The surface covered by the binder ran across several helices of a MarR family DNA-binding transcriptional regulator from Thermoactinomycetaceae. It comprised two clusters of arginines and histidines, a hydrophobic patch and a loop with exposed backbone. The binder was a helical miniprotein of 89 residues. All structures and binding outcomes described here were computed, and none was measured.

Target sequence: MSDRTQMTHDTIQAFQHVVHKLRRGIQQQLEENWGVADFVFLHQLHTQGPSKGSDLSSELNVTNSHVTQHVNRMVKKGWISRHRSTDDKRIVELAITPAGTEVYNEMVKRRFQYFQQLFHTLSDEELDSLLHLLQKLID

Starting binder sequence: MSEEEKEEAIELVEEFLEKLKEVGLIDEEEKEELAEIFEKEIEKDFEDPAEVLEDFFVYIGYVYGNPGMSEEQKEVFEEIMEEIREVLQ

In silico complex, binder last:
Amino acid sequence: MSDRTQMTHDTIQAFQHVVHKLRRGIQQQLEENWGVADFVFLHQLHTQGPSKGSDLSSELNVTNSHVTQHVNRMVKKGWISRHRSTDDKRIVELAITPAGTEVYNEMVKRRFQYFQQLFHTLSDEELDSLLHLLQKLID
Amino acid sequence: MSEEEKEEAIELVEEFLEKLKEVGLIDEEEKEELAEIFEKEIEKDFEDPAEVLEDFFVYIGYVYGNPGMSEEQKEVFEEIMEEIREVLQ
């Protein structure tokens, strides 16, 4: 058995475990007080800005009815608001509120804290080297 | 939501997660973890099983579908979303 063949096998196995840990970091955003989809809706509105319900339906690949139901809950929580578009008052837009932004930022912070913990055994030099190696594989 | 509705939703999620595993979107360990997450999610304040199922699979699409699903994975995922809408209508 060649050393290269064994190293490739070991590297693949290690990658699978790291990918699993990274996905767990995303799962760290989950709280009993937050629904699993809350982050997805808040992230979309935070990054894209005010959006129509149909834009969310298209981006998230869900029905307009589903978007309406989820948005109604988030409006009740004060995390999303509805406004008439300044460009076309026939259009109702959904926007993240300051309270929604605070929740979104807490979710992001939890994910970041998990990743910091994941990498804690690496020195700064090792983390930089890891980044460099990953970039070579990405192109 | 009744205990019977919750049990039916849990069984559906387990079936759907198995389909996603079969097309390689998730592995066995991820399937088990996602099932546990759903069991906790369904205990939250939802009135409609369709809503919790759609929310859950929006989450899966976000976590496991980026940067993108293969065409086969997309097809299976879309079939699951359609089935959720039909079963709970």
């Amino acid at each position: 058995m060649s050393d290269r063949t064994q190293m490739t096998h070991d590297t693949i196995q290690a990658f699978q475990h790291v990918v699993h840990k990274l996905r767990r970091g995303i799962q760290q955003q989950l709280e009993e007080n937050w629904g699993v989809a809350d982050f997805v809706f808040l992230h979309q509105l935070h990054t894209q800005g005010p959006s129509k319900g149909s834009d969310l339906s298209s981006e998230l690949n869900v029905t307009n009815s589903h978007v309406t139901q989820h948005v109604n809950r988030m409006v009740k929580k004060g995390w999303i608001s509805r406004h008439r578009s300044t460009d076309d008052k026939r259009i109702v837009e959904l926007a993240i509120t300051p309270a929604g932004t605070e929740v979104y930022n807490e979710m992001v912070k939890r994910r970041f804290q998990y990743f910091q913990q994941l990498f804690h055994t690496l020195s700064d030099e090792e983390l930089d080297s890891l980044l460099h190696l990953l970039q070579k594989l990405i192109d | 939501m009744s205990e019977e509705e919750k049990e039916e939703a849990i069984e559906l999620v387990e079936e759907f997660l198995e389909k996603l595993k079969e097309v390689g979107l998730i592995d066995e360990e991820e399937k088990e973890e996602l099932a546990e997450i759903f069991e906790k999610e369904i205990e939250k304040d939802f009135e409609d099983p369709a809503e919790v199922l759609e929310d859950f699979f929006v989450y899966i699409g976000y976590v496991y579908g980026n940067p993108g699903m293969s065409e086969e994975q997309k097809e299976v995922f879309e079939e699951i979303m359609e089935e959720i809408r039909e079963v709970l209508q």

## Mutant 1: position 46

The first mutant had tyrosine in place of Phe46, a binder loop residue that lay against the target's Arg73. The replacement was expected to strengthen the complex, and it was carried forward.

Tyr46 kept that contact, while binder Ile37 and Val63 lost theirs with target Leu30 and Ile26. A more polar ring may have suited the arginine, but the contacts did not explain the gain.

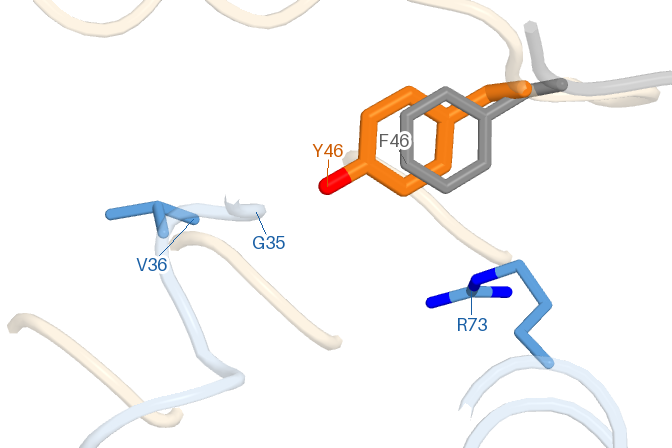
Tyrosine (orange) in place of binder Phe46 (gray), with target Gly35, Val36 and Arg73 (blue). The close-ups each come from a single predicted structure, whose polar contacts are dashed; the description keeps to bonds found in a majority of the models.

## Mutant 2: position 56

Aspartate went in place of Phe56, which sat in the binder's third helix and only grazed target Val36. Predicted binding suffered, and the replacement was dropped.

Asp56 also grazed Val36, but the binder shifted and its Arg85 lost a hydrogen bond to target Asn61. The phenyl ring may have supported the binder's own packing in a way that a small, charged group could not.

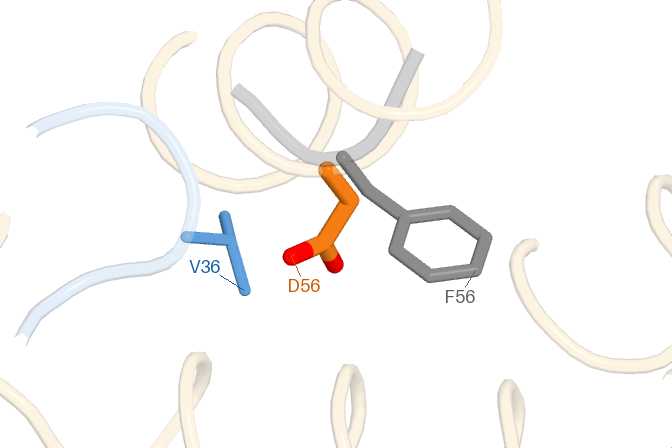
Aspartate in place of Phe56, beside target Val36.

## Mutant 3: positions 33, 59 and 62

This mutant combined glutamine in place of Glu33, glutamate in place of Tyr59 and methionine in place of Tyr62. Glu33, in the second helix, had formed a salt bridge with target Arg24. In the third helix, Tyr59 had touched target Gln27 and Val36, and Tyr62 target Phe39 and Val40. Introduced into the best design so far, the set produced a large loss in predicted binding and was discarded.

The binder could no longer be placed reliably. A charge beside the hydrophobic Val36 was a plausible cause, though no replacement could be singled out.

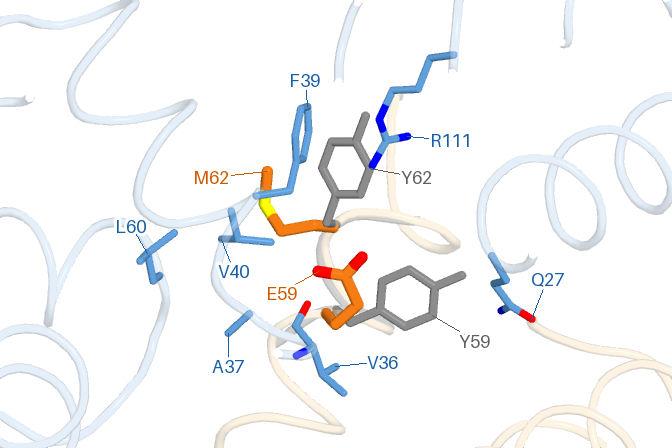
Glutamate in place of Tyr59 and methionine in place of Tyr62, with target Gln27, Val36, Phe39 and Val40.

## Mutant 4: position 62

Histidine in place of Tyr62 changed the ring resting on target Phe39 and Val40. It was expected to leave the complex about as stable as before, and tyrosine stayed.

His62 touched the same residues, suggesting that a smaller aromatic ring could cover this patch adequately.

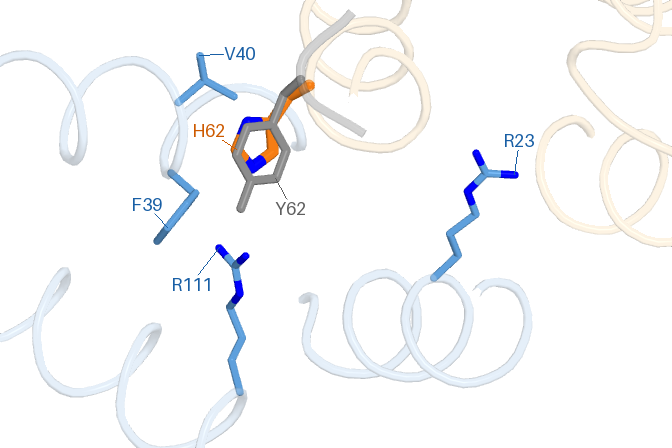
Histidine in place of Tyr62, with target Arg23, Phe39, Val40 and Arg111.

## Mutant 5: position 54

Lysine in place of Glu54 reversed a charge in the third helix, next to target His66. Modelled binding suffered severely, and the lysine was not kept.

No dependable bound arrangement emerged. A positive charge was probably unwelcome near the target's cluster of His66, His70 and Arg73.

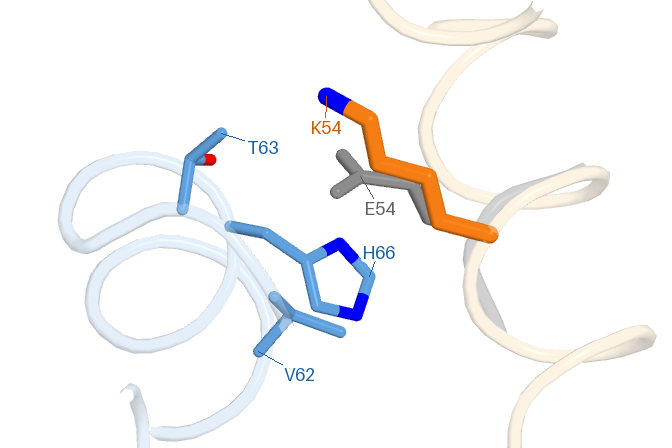
Lysine in place of Glu54, overlaid on the earlier design's pose, with target Val62, Thr63 and His66.

## Mutant 6: position 41

Leucine went in place of Glu41, a second-helix residue that lay against target Gly35 and Val36 and hydrogen-bonded to the Val36 backbone. In the best design so far, this produced a large loss in computed binding, so glutamate remained.

The geometry of the complex became uncertain. A leucine side chain cannot accept a hydrogen bond, which likely left the target loop without its polar partner.

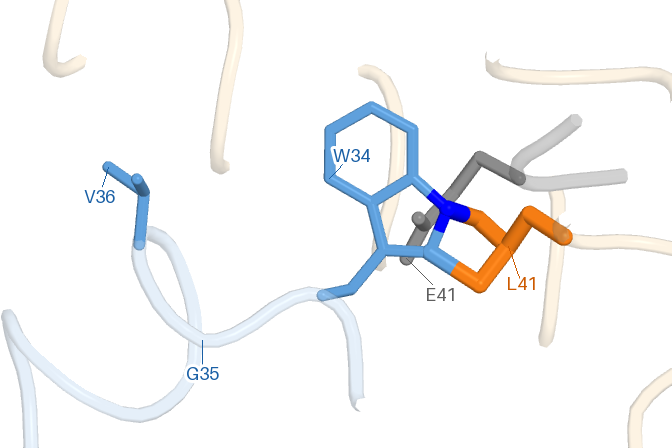
Leucine in place of Glu41, with target Trp34, Gly35 and Val36.

## Mutant 7: positions 54, 61 and 64

The third helix received glutamine in place of Glu54, lysine in place of Gly61 and phenylalanine in place of Tyr64. Glu54 had touched target His66, while the other two had no consistent partner at this stage. Together the replacements were expected to strengthen the complex, and all three were carried forward.

Gln54 stayed against His66, Lys61 brushed target Asn61, and Phe64 settled on target Arg23. The gain could have come from the new ring contact or from a steadier helix without glycine, but the contributions were not separated. Position 54 apparently did not need a negative charge.

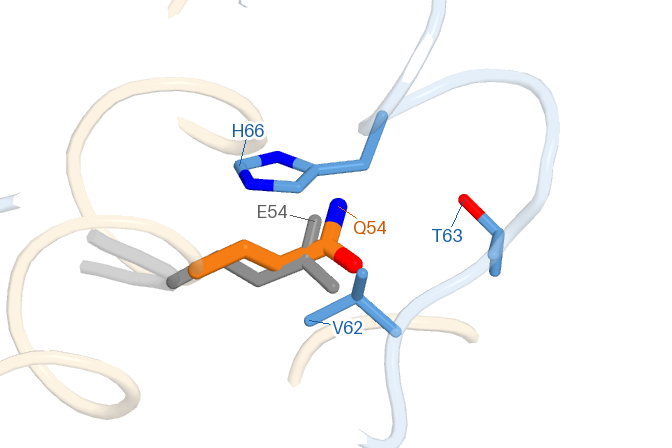
Glutamine in place of Glu54, with target Val62, Thr63 and His66.

## Mutant 8: position 51

Aspartate in place of Glu51 shortened a third-helix side chain that touched target Gln69 and formed a salt bridge with target Arg73. Predicted binding improved greatly, and this became the best design so far.

Asp51 kept both contacts and added hydrogen bonds to target His66, including one through backbone. Binder Glu47 now touched and hydrogen-bonded to Gln69, and binder Lys44 bonded to the backbone of target Glu32. Removing one methylene group may have let the helix and its neighbouring loop sit more snugly while preserving the charge pair.

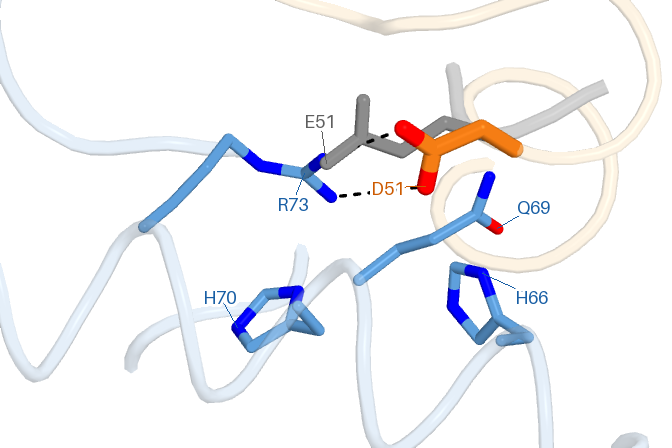
Aspartate in place of Glu51, with target His66, Gln69, His70 and Arg73.

## Mutant 9: position 55

Histidine went in place of Asp55. From the third helix, this aspartate touched target Ala37, His66 and His70, hydrogen-bonded to both histidines and paired with target Arg73. Introduced into the best design so far, the replacement produced a large loss in modelled binding and was rejected.

His55 still reached Ala37 and His70, but the His66 contacts and the salt bridge disappeared, as did a hydrogen bond from binder Glu78 to target Asn61. A bulkier, mostly neutral ring seemed a poor substitute for a compact anion here.

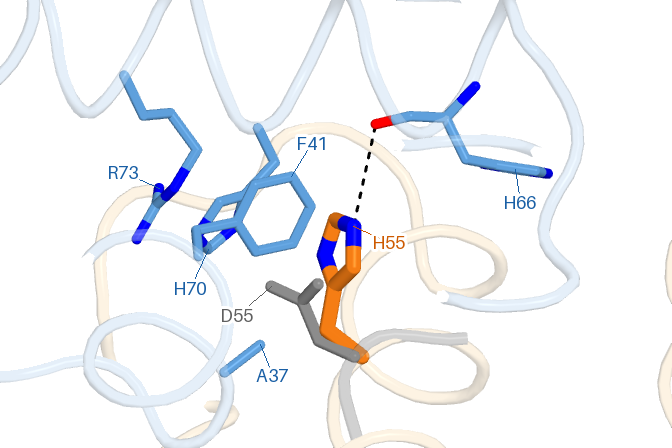
Histidine in place of Asp55, with target Ala37, His66, His70 and Arg73.

## Mutant 10: positions 30, 47 and 58

This mutant had serine in place of Glu30, tryptophan in place of Glu47 and alanine in place of Val58. Glu30, in the second helix, had touched target His20 and paired with target Arg23. Glu47, in the loop, had bonded to target Gln69, and Val58, in the third helix, had rested on target Ala37 and Val40. The combination was expected to weaken the complex greatly and was set aside.

No trustworthy placement was found. The lost salt bridge, the reduced hydrophobic contact and the bulky indole could each have contributed.

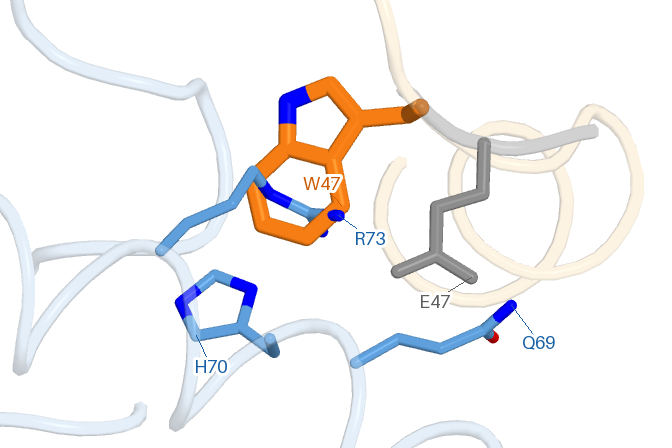
Tryptophan in place of Glu47, overlaid on the earlier design's pose, with target Gln69, His70 and Arg73.

## Mutant 11: position 41

Glycine in place of Glu41 removed the side chain that met target Gly35 and bonded to the backbone of target Val36. Computed binding suffered heavily, and glutamate was retained.

The binder's position was left unresolved. Like leucine, glycine offered no side-chain acceptor for the target backbone, and it may also have loosened the helix.

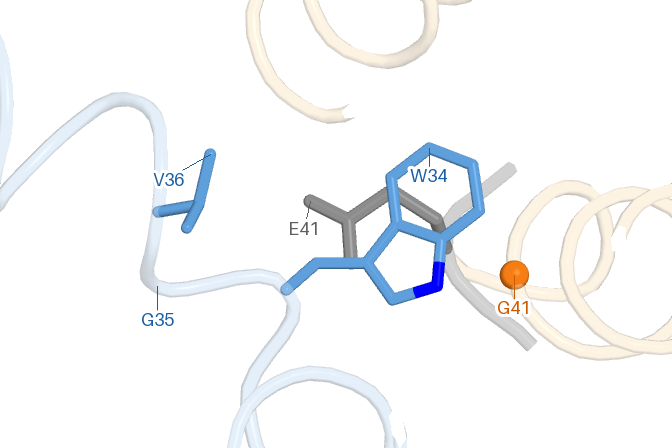
Glycine in place of Glu41, with target Trp34, Gly35 and Val36.

## Mutant 12: positions 33, 47 and 55

Aspartate in place of Glu33 came with serine in place of both Glu47 and Asp55. On the target, the first had engaged Arg24, the second Gln69, and the third Ala37, His66, His70 and Arg73. Added to the best design so far, these produced a loss in predicted binding and were not adopted.

Asp33 kept its salt bridge and Ser47 its hydrogen bond. Ser55 still bonded to both histidines but gave up its packing and the Arg73 salt bridge, a possible cause of the decline. Elsewhere, binder Leu25 and Gln54 gained hydrogen bonds to target Arg23 and Thr63, respectively, while binder Arg85 came off Thr63.

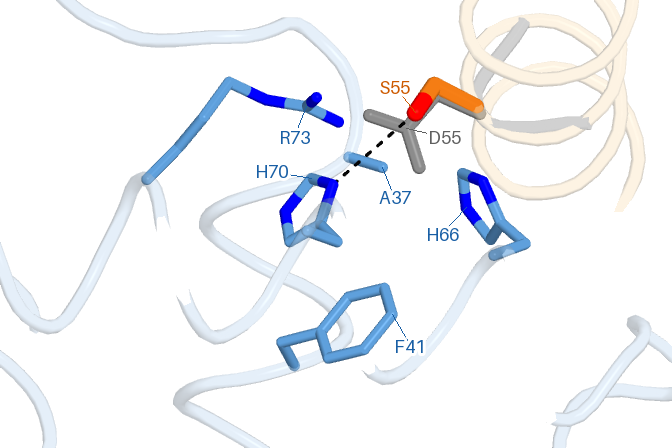
Serine in place of Asp55, with target Ala37, His66, His70 and Arg73.

## Mutant 13: position 47

Here the only replacement was serine in place of Glu47, which touched and hydrogen-bonded to target Gln69. It was expected to leave the strength of the complex essentially unchanged, and glutamate stayed.

Ser47 merely skimmed target Gln69 and Arg73, so the glutamate's contacts appeared dispensable.

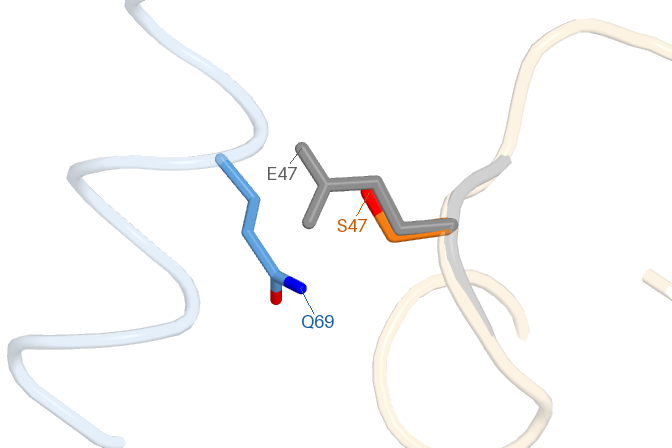
Serine in place of Glu47, beside target Gln69.

## Mutant 14: positions 27, 46 and 62

Glutamate in place of Asp27 accompanied phenylalanine in place of Tyr46 and arginine in place of Tyr62. Asp27, in a loop, had scarcely reached target His20, and Tyr46 had lain on target Arg73. Tyr62 had covered target Phe39 and Val40 and by now hydrogen-bonded to target Arg111. Predicted binding suffered badly, and none of the three was kept.

The complex had no reliable structure. Arg62 would have brought a positive charge onto a hydrophobic patch near Arg111, and Phe46 undid an earlier gain, but their shares of the loss remained unknown.

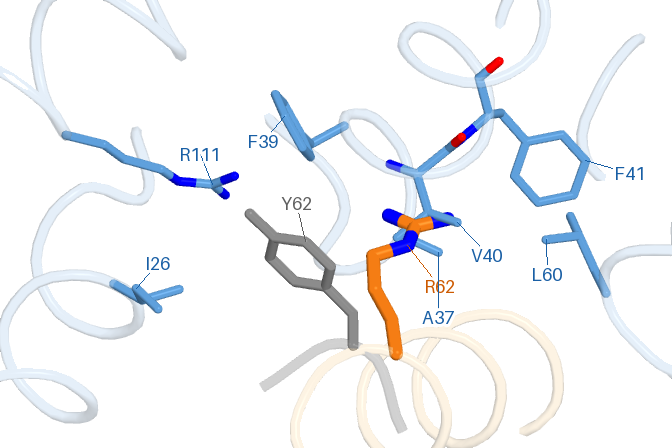
Arginine in place of Tyr62, overlaid on the earlier design's pose, with target Phe39, Val40 and Arg111.

## Mutant 15: position 41

Arginine went in place of Glu41, the binder's partner for target Gly35 and Val36. In the best design so far, it produced a large loss in modelled binding and was discarded.

No clear binding mode emerged. Arginine's side chain donates hydrogen bonds, so it shared with leucine and glycine the lack of an acceptor, the simplest explanation for all three results.

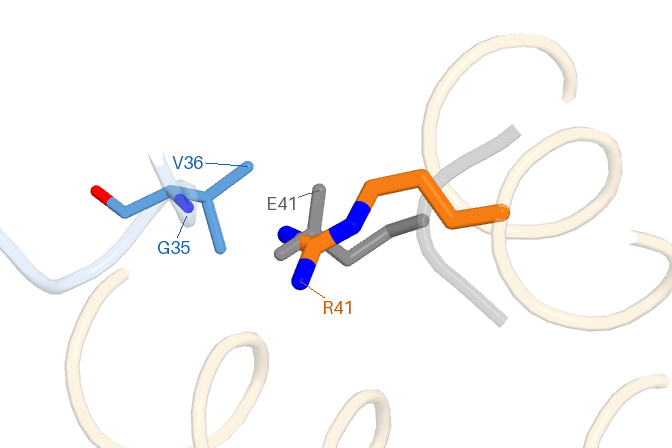
Arginine in place of Glu41, overlaid on the earlier design's pose, with target Gly35 and Val36.

## Mutant 16: position 33

Aspartate in place of Glu33, now on its own, shortened the acid paired with target Arg24. It was expected to leave the complex about as strong as before and was not carried forward.

The salt bridge survived, suggesting that either length served. With this replacement and Ser47 each roughly neutral alone, Ser55 became the likeliest source of the loss in mutant 12.

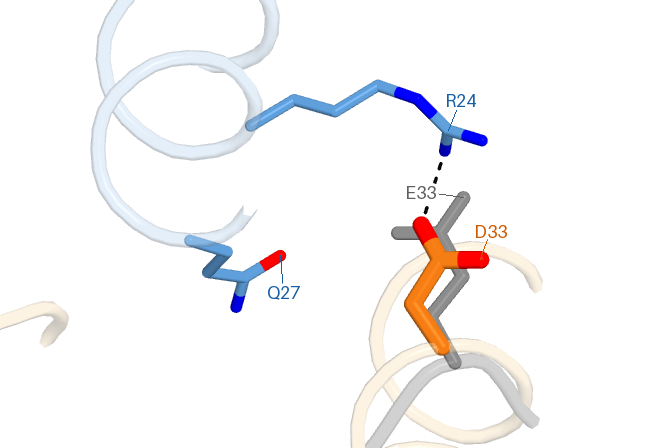
Aspartate in place of Glu33, with target Arg24 and Gln27.

## The resulting design

The best design overall was mutant 8, predicted to bind far better than the starting binder and with a confidently modelled interface. It carried tyrosine in place of Phe46, aspartate in place of Glu51, glutamine in place of Glu54, lysine in place of Gly61 and phenylalanine in place of Tyr64.

Final binder sequence: MSEEEKEEAIELVEEFLEKLKEVGLIDEEEKEELAEIFEKEIEKDYEDPADVLQDFFVYIKYVFGNPGMSEEQKEVFEEIMEEIREVLQ

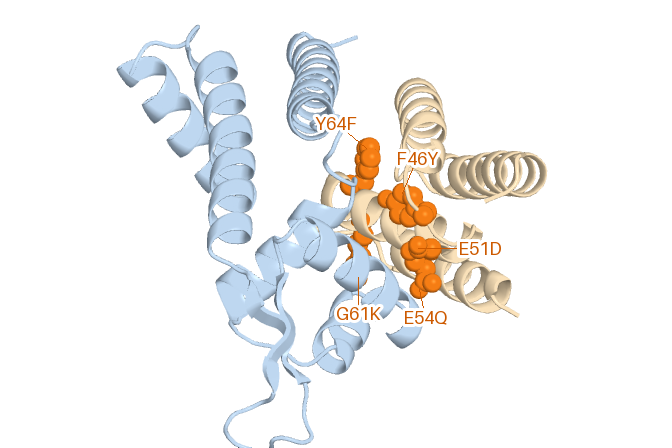
The whole final complex, with the target pale blue, the binder pale orange and the side chains that differ from the start as orange spheres.

## What the predictions favored

Against the target's His66, His70 and Arg73, the predictions favored short acids at binder positions 51 and 55, with tyrosine at 46 and glutamine acceptable at 54. Against the target's Val36 backbone, they favored glutamate at binder position 41, probably as a hydrogen-bond acceptor.

The hydrophobic patch was covered by binder Val58, Tyr59 and an aromatic ring at 62, where tyrosine and histidine performed alike. Binder acids at 29, 30 and 33 paired with target Arg23 and Arg24, and binder Phe64 lay on Arg23. Evidence for positions 30, 58, 59, 61 and 64 came only from combined replacements, and 29 was never varied. Position 33 tolerated a shorter acid, and 47 tolerated serine.

The predictions argued against removing the acid at binder position 41 or 55, placing lysine at 54, or exchanging Phe56 for aspartate despite its slight contact with the target. Less certainly, they also disfavored charged side chains at 59 and 62.